Side-chain swaps in a nanobody against an aconitase X swivel domain

The surface covered by this nanobody lay at the C-terminal end of an aconitase X swivel domain-containing protein from Actinomycetes, and consisted mainly of one face of a helix and the neighbouring final strand. All structures and binding outcomes described here were computed, and none was measured.

Target sequence: MLVGGTAAAEVRATSEMLSLWGGVDPATGTVIDHRHPLCGQSITGTILVLPKGKGSSTGSYVLLDALVAGTAPAGIILREVDEIISLGAVVHEEFHGATIPVVVLDDEWFQMALTARRAEVRRDGTVVLHA

Starting nanobody: QVQLVESGGGLVQAGGSLRLSCTASGRTSGLRVRAWFRQAPGKEREFLATVSLNGPIEYYMDSVKGRFTISRDKGKNTVYLQMDSLKPEDTAVYYCTAQESLTAEEIYWGQGTQVTVSS

Modelled complex:
Amino acid sequence: MLVGGTAAAEVRATSEMLSLWGGVDPATGTVIDHRHPLCGQSITGTILVLPKGKGSSTGSYVLLDALVAGTAPAGIILREVDEIISLGAVVHEEFHGATIPVVVLDDEWFQMALTARRAEVRRDGTVVLHA
Amino acid sequence: QVQLVESGGGLVQAGGSLRLSCTASGRTSGLRVRAWFRQAPGKEREFLATVSLNGPIEYYMDSVKGRFTISRDKGKNTVYLQMDSLKPEDTAVYYCTAQESLTAEEIYWGQGTQVTVSS
């Protein structure tokens, strides 16, 4: 677990990296990258499953803006460590007291997460996936 | 050799509960993935749920949504399937499995335990 917290929500999943900077509108929580498979879909309040974020450290500020606006995901499941995403979640916790859990799964369990319809992340790091 | 023994099956009325156990013995080191399957008469074997012994991760199929819970006792090399709100359609032989990983070629199977849910 990279960032602690609890969440339970519907899964929004992709096997493609997503750029927070330019790829997501923090005011709406909508994926706006026309080339991305999730384009037009909302990540707000979901358990977002993706292998890794894409792009610059500016993405941490986009995630923070989405958290402040109430449009951020409820939790994030990654295949790889992502310092940009993790930093955005940690900064939000420090200033607002709310958390977005961020967890990394190895590839075989990440593939299972891609197929889930709902997920729960518990504070002790347990991930519960429901097909 | 690896042996898996299921127990806890039996006859139960609809709405009731059962807890199945699966104890592994033999050369079980490295068999970190455990799972439950079932096979009803005349149907294909159905995957239900899986758990990793090394990491705190659980995965459930929609067919058992909210009614079944997998758990483990590493000290006894045992996994459990708690089955609540049982329905007649849950009648089946229940099997547990062990494997090194979700994609491992070799899967060890128990002999199965019968669960019968009467209406």

Numbering is sequential along each chain and follows no antibody scheme. Residues named from 105 upward are the target's, and lower numbers are the binder's.

At the start, binder Pro56 and Glu58 in CDR2 and framework Tyr60 formed backbone hydrogen bonds with target Val127, Leu129 and Ala131, much as adjacent strands do in a sheet. Binder Thr50, Ser52, Ile57 and Leu102 gathered around Trp109 of the target helix, and Arg32 formed a salt bridge with Glu108. Each variant was built on, and compared with, the best design so far, termed the incumbent.

1. The variant carrying T50I, E58V and L102Y ranked far worse. In CDR2, Ile50 reached target Met112 as well as Trp109, and Val58 kept its backbone bonds to the strand. In CDR3, Tyr102 held Glu108 and Met112 but lost Trp109. Binder Val33 gained contact with Trp109, while the Arg32 salt bridge and the contact of Ile57 with Val127 disappeared. The larger side chains may have crowded the helix face, but no single swap could be blamed.

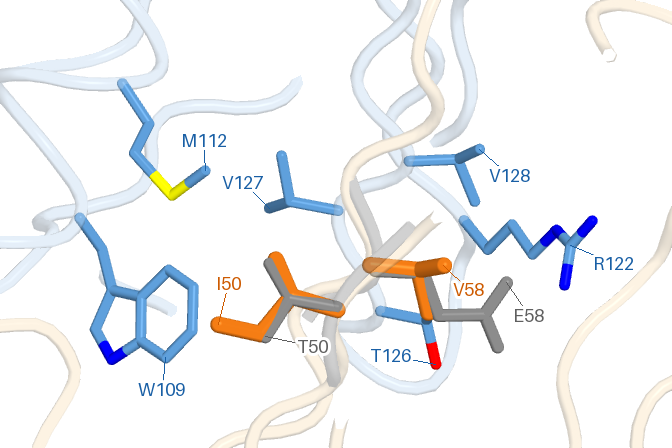
E58V and T50I near target Trp109, Met112 and Val127, with old side chains in gray, new ones in orange and target residues in blue. Each close-up shows one of several predicted models, with close polar atoms joined by dashes; the description keeps to bonds found in a majority of the models.

2. P56G was predicted to be highly damaging. Pro56 had rested against target Thr126 and hydrogen-bonded through its backbone to Val127, whereas the glycine variant could not be placed reliably on the target. Glycine removes both the side chain and the restraint on the backbone, which plausibly loosened the start of the strand pairing.

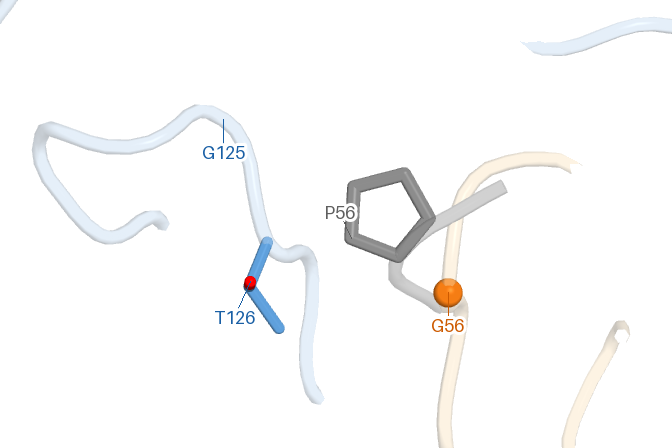
P56G, overlaid on the earlier pose, beside target Gly125 and Thr126.

3. With P56V and I57L together, predicted binding was much weaker. The proline had lain against target Thr126, and Ile57 against Leu105, Trp109 and Val127. Both replacements were hydrophobic, yet no dependable binding mode emerged, leaving no new contacts to interpret.

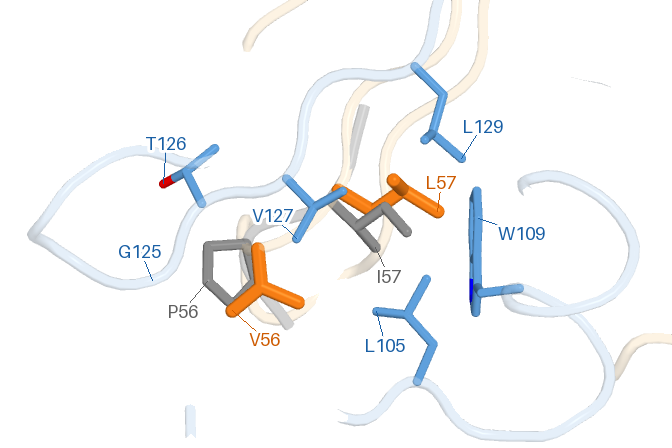
I57L and P56V, overlaid on the earlier pose, near target Leu105, Trp109, Thr126 and Val127.

4. I57L alone also ranked far worse. The contacts of Ile57 with target Leu105, Trp109 and Val127 gave way to an uncertain placement, so this swap could have accounted for the previous result. Leucine matches isoleucine in size but branches farther from the backbone. Branching at the beta carbon, which favors an extended strand, may have mattered here.

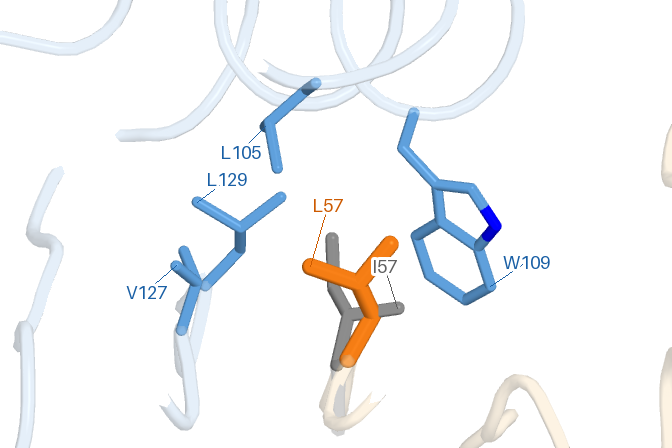
I57L among target Leu105, Trp109, Val127 and Leu129.

5. Combining R32Y, P56N and T103Y gave a variant predicted to bind far more weakly. Tyrosine at CDR1 position 32 could not reproduce the salt bridge to target Glu108, and asparagine replaced the ring that had met Thr126. Thr103 in CDR3 had made no consistent contact. The complex was too uncertain to separate these effects.

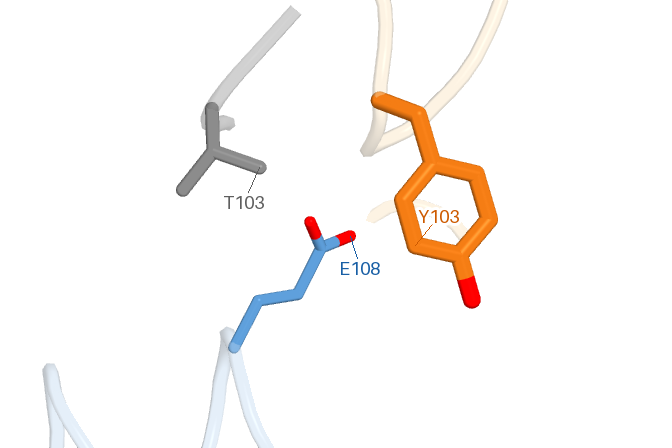
T103Y, overlaid on the earlier pose, near target Glu108.

6. T50R was predicted to be tolerated, with essentially no change in rank. Arg50 lay against target Trp109 as threonine had, although Ile57 lost Val127. Arginine's flexible chain can lie along an aromatic ring, which may explain how so large a residue fitted. The starting design remained the incumbent.

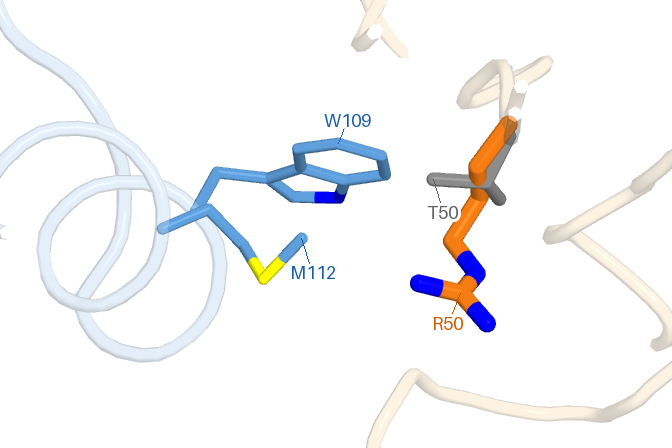
T50R beside target Trp109 and Met112.

7. I57T weakened predicted binding. Thr57 kept target Trp109 and Val127 and reached Leu129, but lost Leu105, and the Arg32 salt bridge also went. Threonine preserves the beta branch but brings a hydroxyl among nonpolar side chains, a likely reason for the decline.

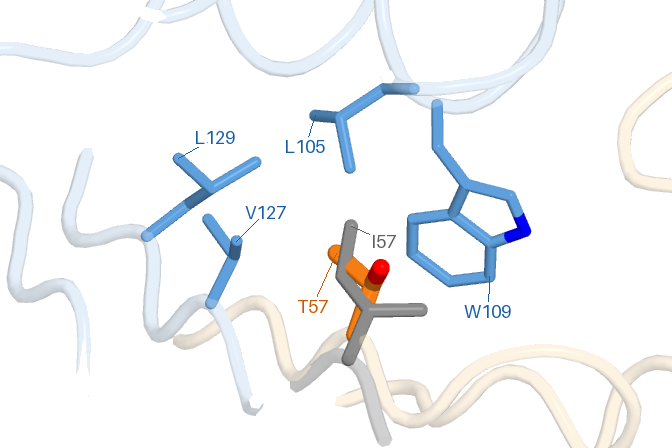
T57 in place of isoleucine (I57T), with target Leu105, Trp109, Val127 and Leu129.

8. T50S ranked better and became the incumbent. Without the methyl group, Ser50 only grazed target Trp109, while binder Glu58 gained contact with Val128. A small adjustment of CDR2 against the strand was one possible explanation. Simple relief of crowding was less convincing, since arginine had been tolerated here.

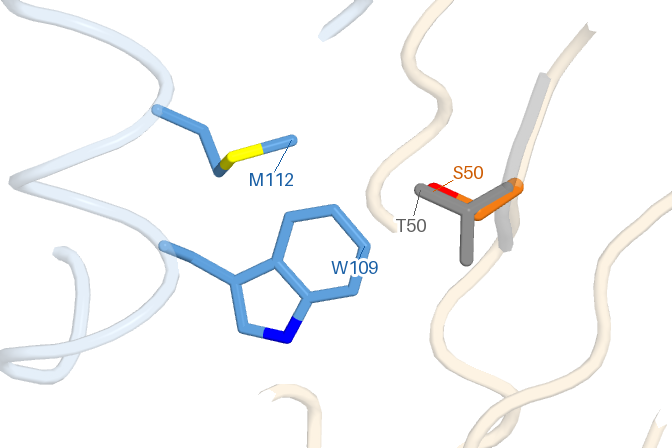
T50S next to target Trp109 and Met112.

9. The pair I57V and L102P was predicted to bind more tightly, and both swaps were carried forward. Ile57, by then touching target Leu105 and Trp109, became a valine touching Trp109 and Leu129, still beta-branched and nonpolar. Pro102 kept the leucine's contacts with Glu108, Trp109 and Met112 but, having no amide hydrogen, lost the backbone bond to Glu108. Binder Ser101 now hydrogen-bonded to that glutamate, and Met61 reached Ala131. Proline may have steadied CDR3, although neither swap was tested alone.

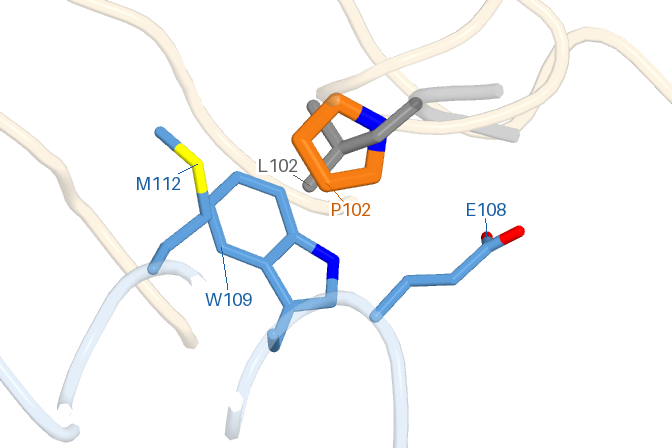
L102P against target Glu108, Trp109 and Met112.

10. P56L was predicted to be damaging. Leu56 retained the backbone bond to target Val127 but no longer met Thr126. Binder Glu58 lost both Val128 and a salt bridge to Arg122 present in the incumbent, and Val33 lost Trp109. A new salt bridge from Arg34 to Glu108 did not compensate. The longer side chain apparently fitted poorly at this end of the strand.

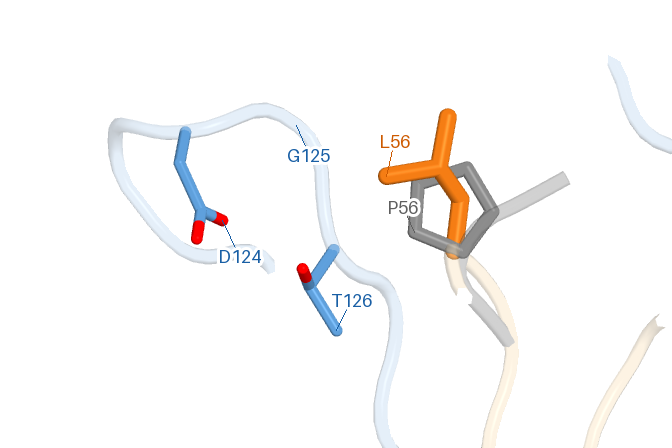
P56L near target Asp124, Gly125 and Thr126.

11. Together, G55L, Q99K and S101N were predicted to be advantageous, and this variant became the incumbent. In CDR2, Leu55 reached target Asp106, where glycine had made no lasting contact. In CDR3, Asn101 stayed against Glu108 without the serine's hydrogen bond, and Lys99, like the glutamine, had no steady partner. Binder Pro56 gained Gly125, Tyr59 gained Trp109 and Thr103 gained Glu108, while Glu58 lost Val128. The broader coverage may have helped, as might added positive charge near an acidic patch, but the credit belonged to the set.

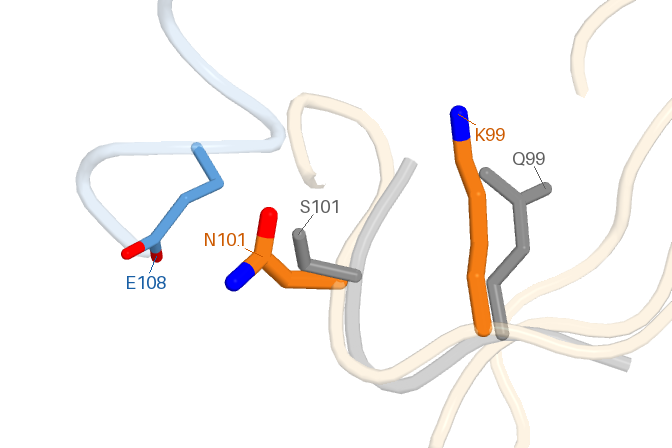
S101N and Q99K with target Glu108.

12. S50P with Y59R ranked far worse. Ser50 had only brushed target Trp109, but Tyr59 in CDR2 had spanned Trp109, Met112, Leu129 and Ala131, linking helix and strand. The variant had no trustworthy placement. A charge in that nonpolar patch, or a proline disturbing the binder's own backbone, could have been responsible.

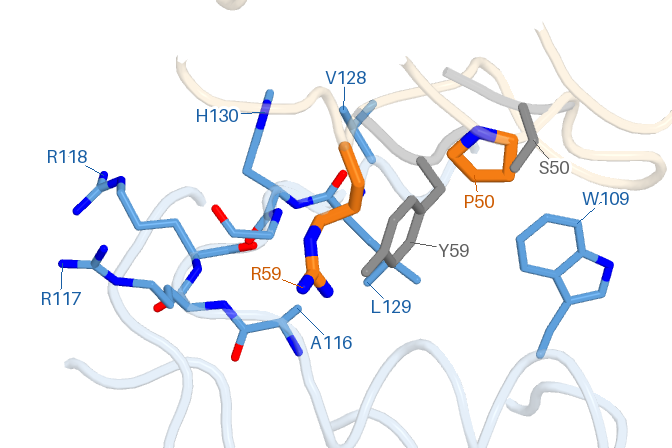
Y59R and S50P, overlaid on the earlier pose, near target Trp109, Arg118, Leu129 and Ala131.

13. Predicted binding was likewise much weaker with S50D and Y59D, and the position of the binder was again unresolved. Short, charged side chains replaced the serine beside target Trp109 and the ring covering Met112 and Leu129. Shielding carboxylates from water is costly, which probably counted against the pair.

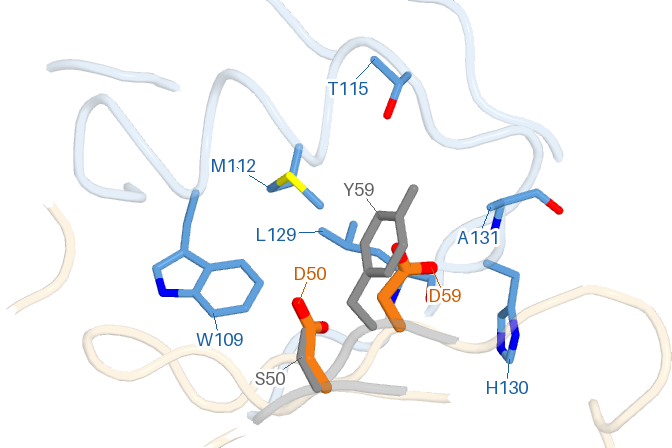
Y59D and S50D, overlaid on the earlier pose, near target Trp109, Met112 and Leu129.

14. The variant with V51I, Y59V and T103Q was predicted to bind more weakly. Ile51 in CDR2 remained marginal to target Trp109. Val59 kept Trp109, Met112 and Leu129 but fell short of Ala131, which Met61 also lost. Gln103 added a hydrogen bond to the Glu108 backbone, Asp62 bonded to the Ala131 backbone, and Leu55 reached Trp109. Losing the aromatic ring may have outweighed these gains, though that swap was not isolated.

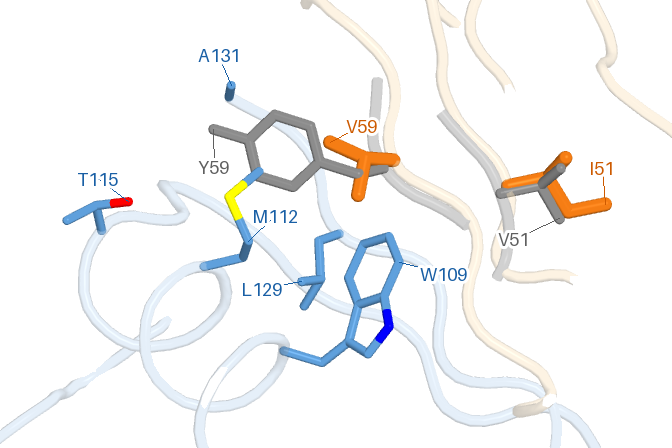
Y59V and V51I with target Trp109, Met112, Leu129 and Ala131.

15. L55F, Y59L and P102A together ranked worse. Phe55 met target Asp106 as leucine had, but Leu59 retained only Leu129. Ala102 restored the backbone bond to Glu108 while giving up Met112, and Asp62 replaced Met61 as a partner of Ala131. With neither position 59 nor 102 covering Met112, thinner nonpolar packing was a plausible cause.

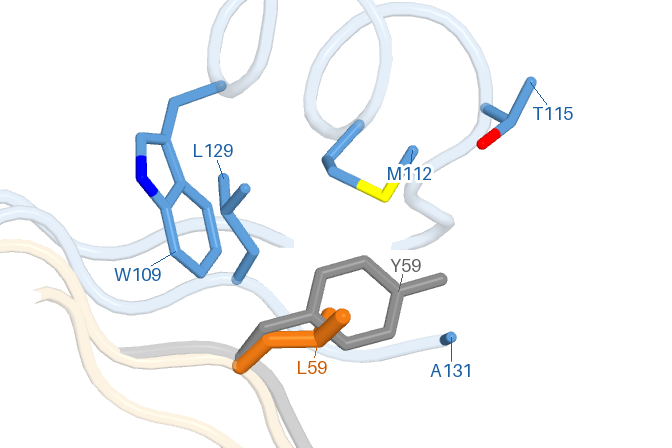
Y59L beside target Trp109, Met112, Leu129 and Ala131.

16. For P102M, predicted binding was weaker. Met102 held target Trp109 and Met112 but lost Glu108, as did Thr103, and Tyr59 lost Trp109. The Arg32 salt bridge returned and Val57 met Val127 and Leu129, without offsetting the decline. The compact proline ring seemed to seat CDR3 on the helix better than a long, flexible chain did.

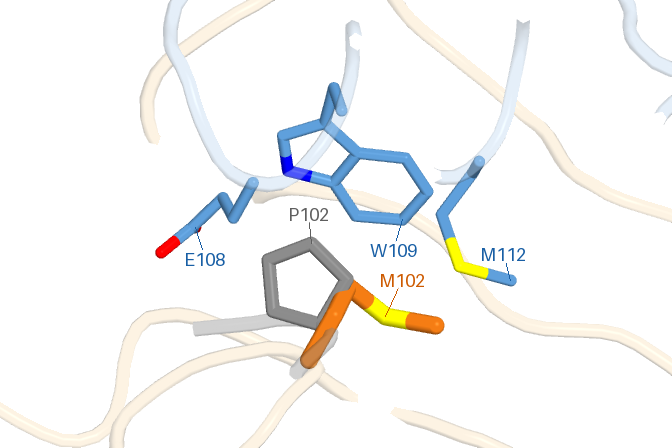
P102M facing target Glu108, Trp109 and Met112.

17. P56A with Y59F left the ranking about level, and the incumbent was retained. Ala56 lost target Gly125 but kept Thr126 and the backbone bond to Val127. Phe59 kept Met112, Leu129 and Ala131 and lost Trp109, which Leu55 now touched. Unless the swaps offset each other, the tyrosine hydroxyl was dispensable and a methyl group sufficed at position 56.

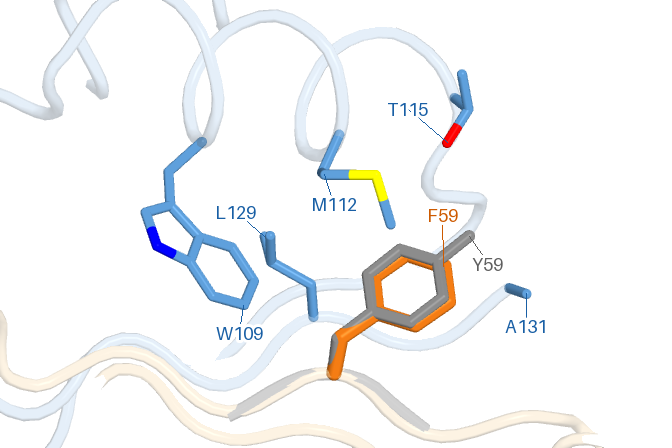
Y59F with target Trp109, Met112, Leu129 and Ala131.

18. S50L, V51I and S52A in combination were predicted to be severely damaging. Leu50 made fuller contact with target Trp109, Ile51 made none consistently, and Ala52 stayed against the ring but lost the serine's hydrogen bond to it. Binder Asn54 bonded to Trp109 instead, and the Arg32 salt bridge reappeared. Leu55 shifted from Asp106 to Trp109, Pro56 lost Gly125, and Tyr59 lost Trp109. This suggested an unfavorable rearrangement of CDR2, which could not be traced to one swap.

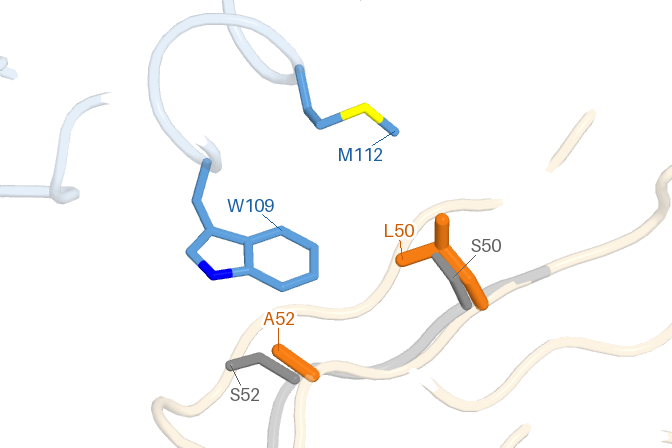
S52A and S50L beside target Trp109 and Met112.

The best design overall was variant 11, which carried T50S, G55L, I57V, Q99K, S101N and L102P. It ranked far better than the starting nanobody, and its interface was predicted with confidence.

Final nanobody: QVQLVESGGGLVQAGGSLRLSCTASGRTSGLRVRAWFRQAPGKEREFLASVSLNLPVEYYMDSVKGRFTISRDKGKNTVYLQMDSLKPEDTAVYYCTAKENPTAEEIYWGQGTQVTVSS

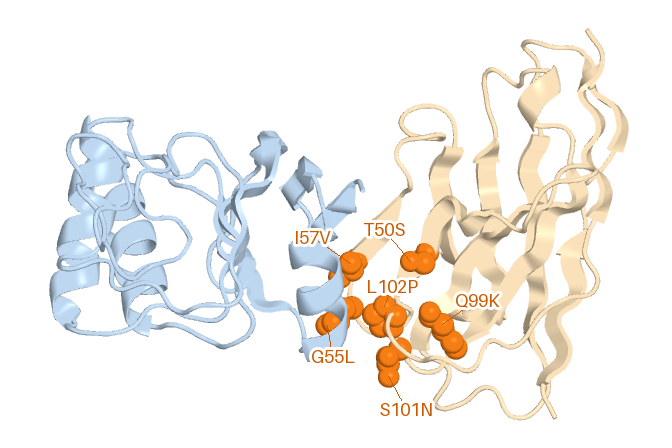
The whole final complex, with the target in pale blue, the binder in pale orange and side chains that differ from the start as orange spheres.

The predictions favored a binder that paired with the target's last strand while covering the adjacent helix. Binder positions 56, 58 and 60 supplied the backbone bonds to Val127, Leu129 and Ala131, with Glu58 also bridging to Arg122 and Tyr60 resting on Val128 and His130. The preferred side chains were proline or possibly alanine at 56, a nonpolar beta-branched residue at 57, and an aromatic ring at 59 over Met112 and Leu129. Around target Trp109, the best design had serine at 50, a hydrogen-bonding serine at 52 and a compact proline at 102. Leu55 extended it to Asp106, although that swap was favored only in company with Lys99 and Asn101.

The predictions argued against glycine or leucine at 56, leucine or threonine at 57, and methionine at 102. Charged or aliphatic residues at 59, and isoleucine, leucine, proline or aspartate at 50, appeared only in poorer variants, though always alongside other swaps. Salt bridges to target Glu108 were absent from the best design and did not rescue variants that lost contacts along the strand or helix.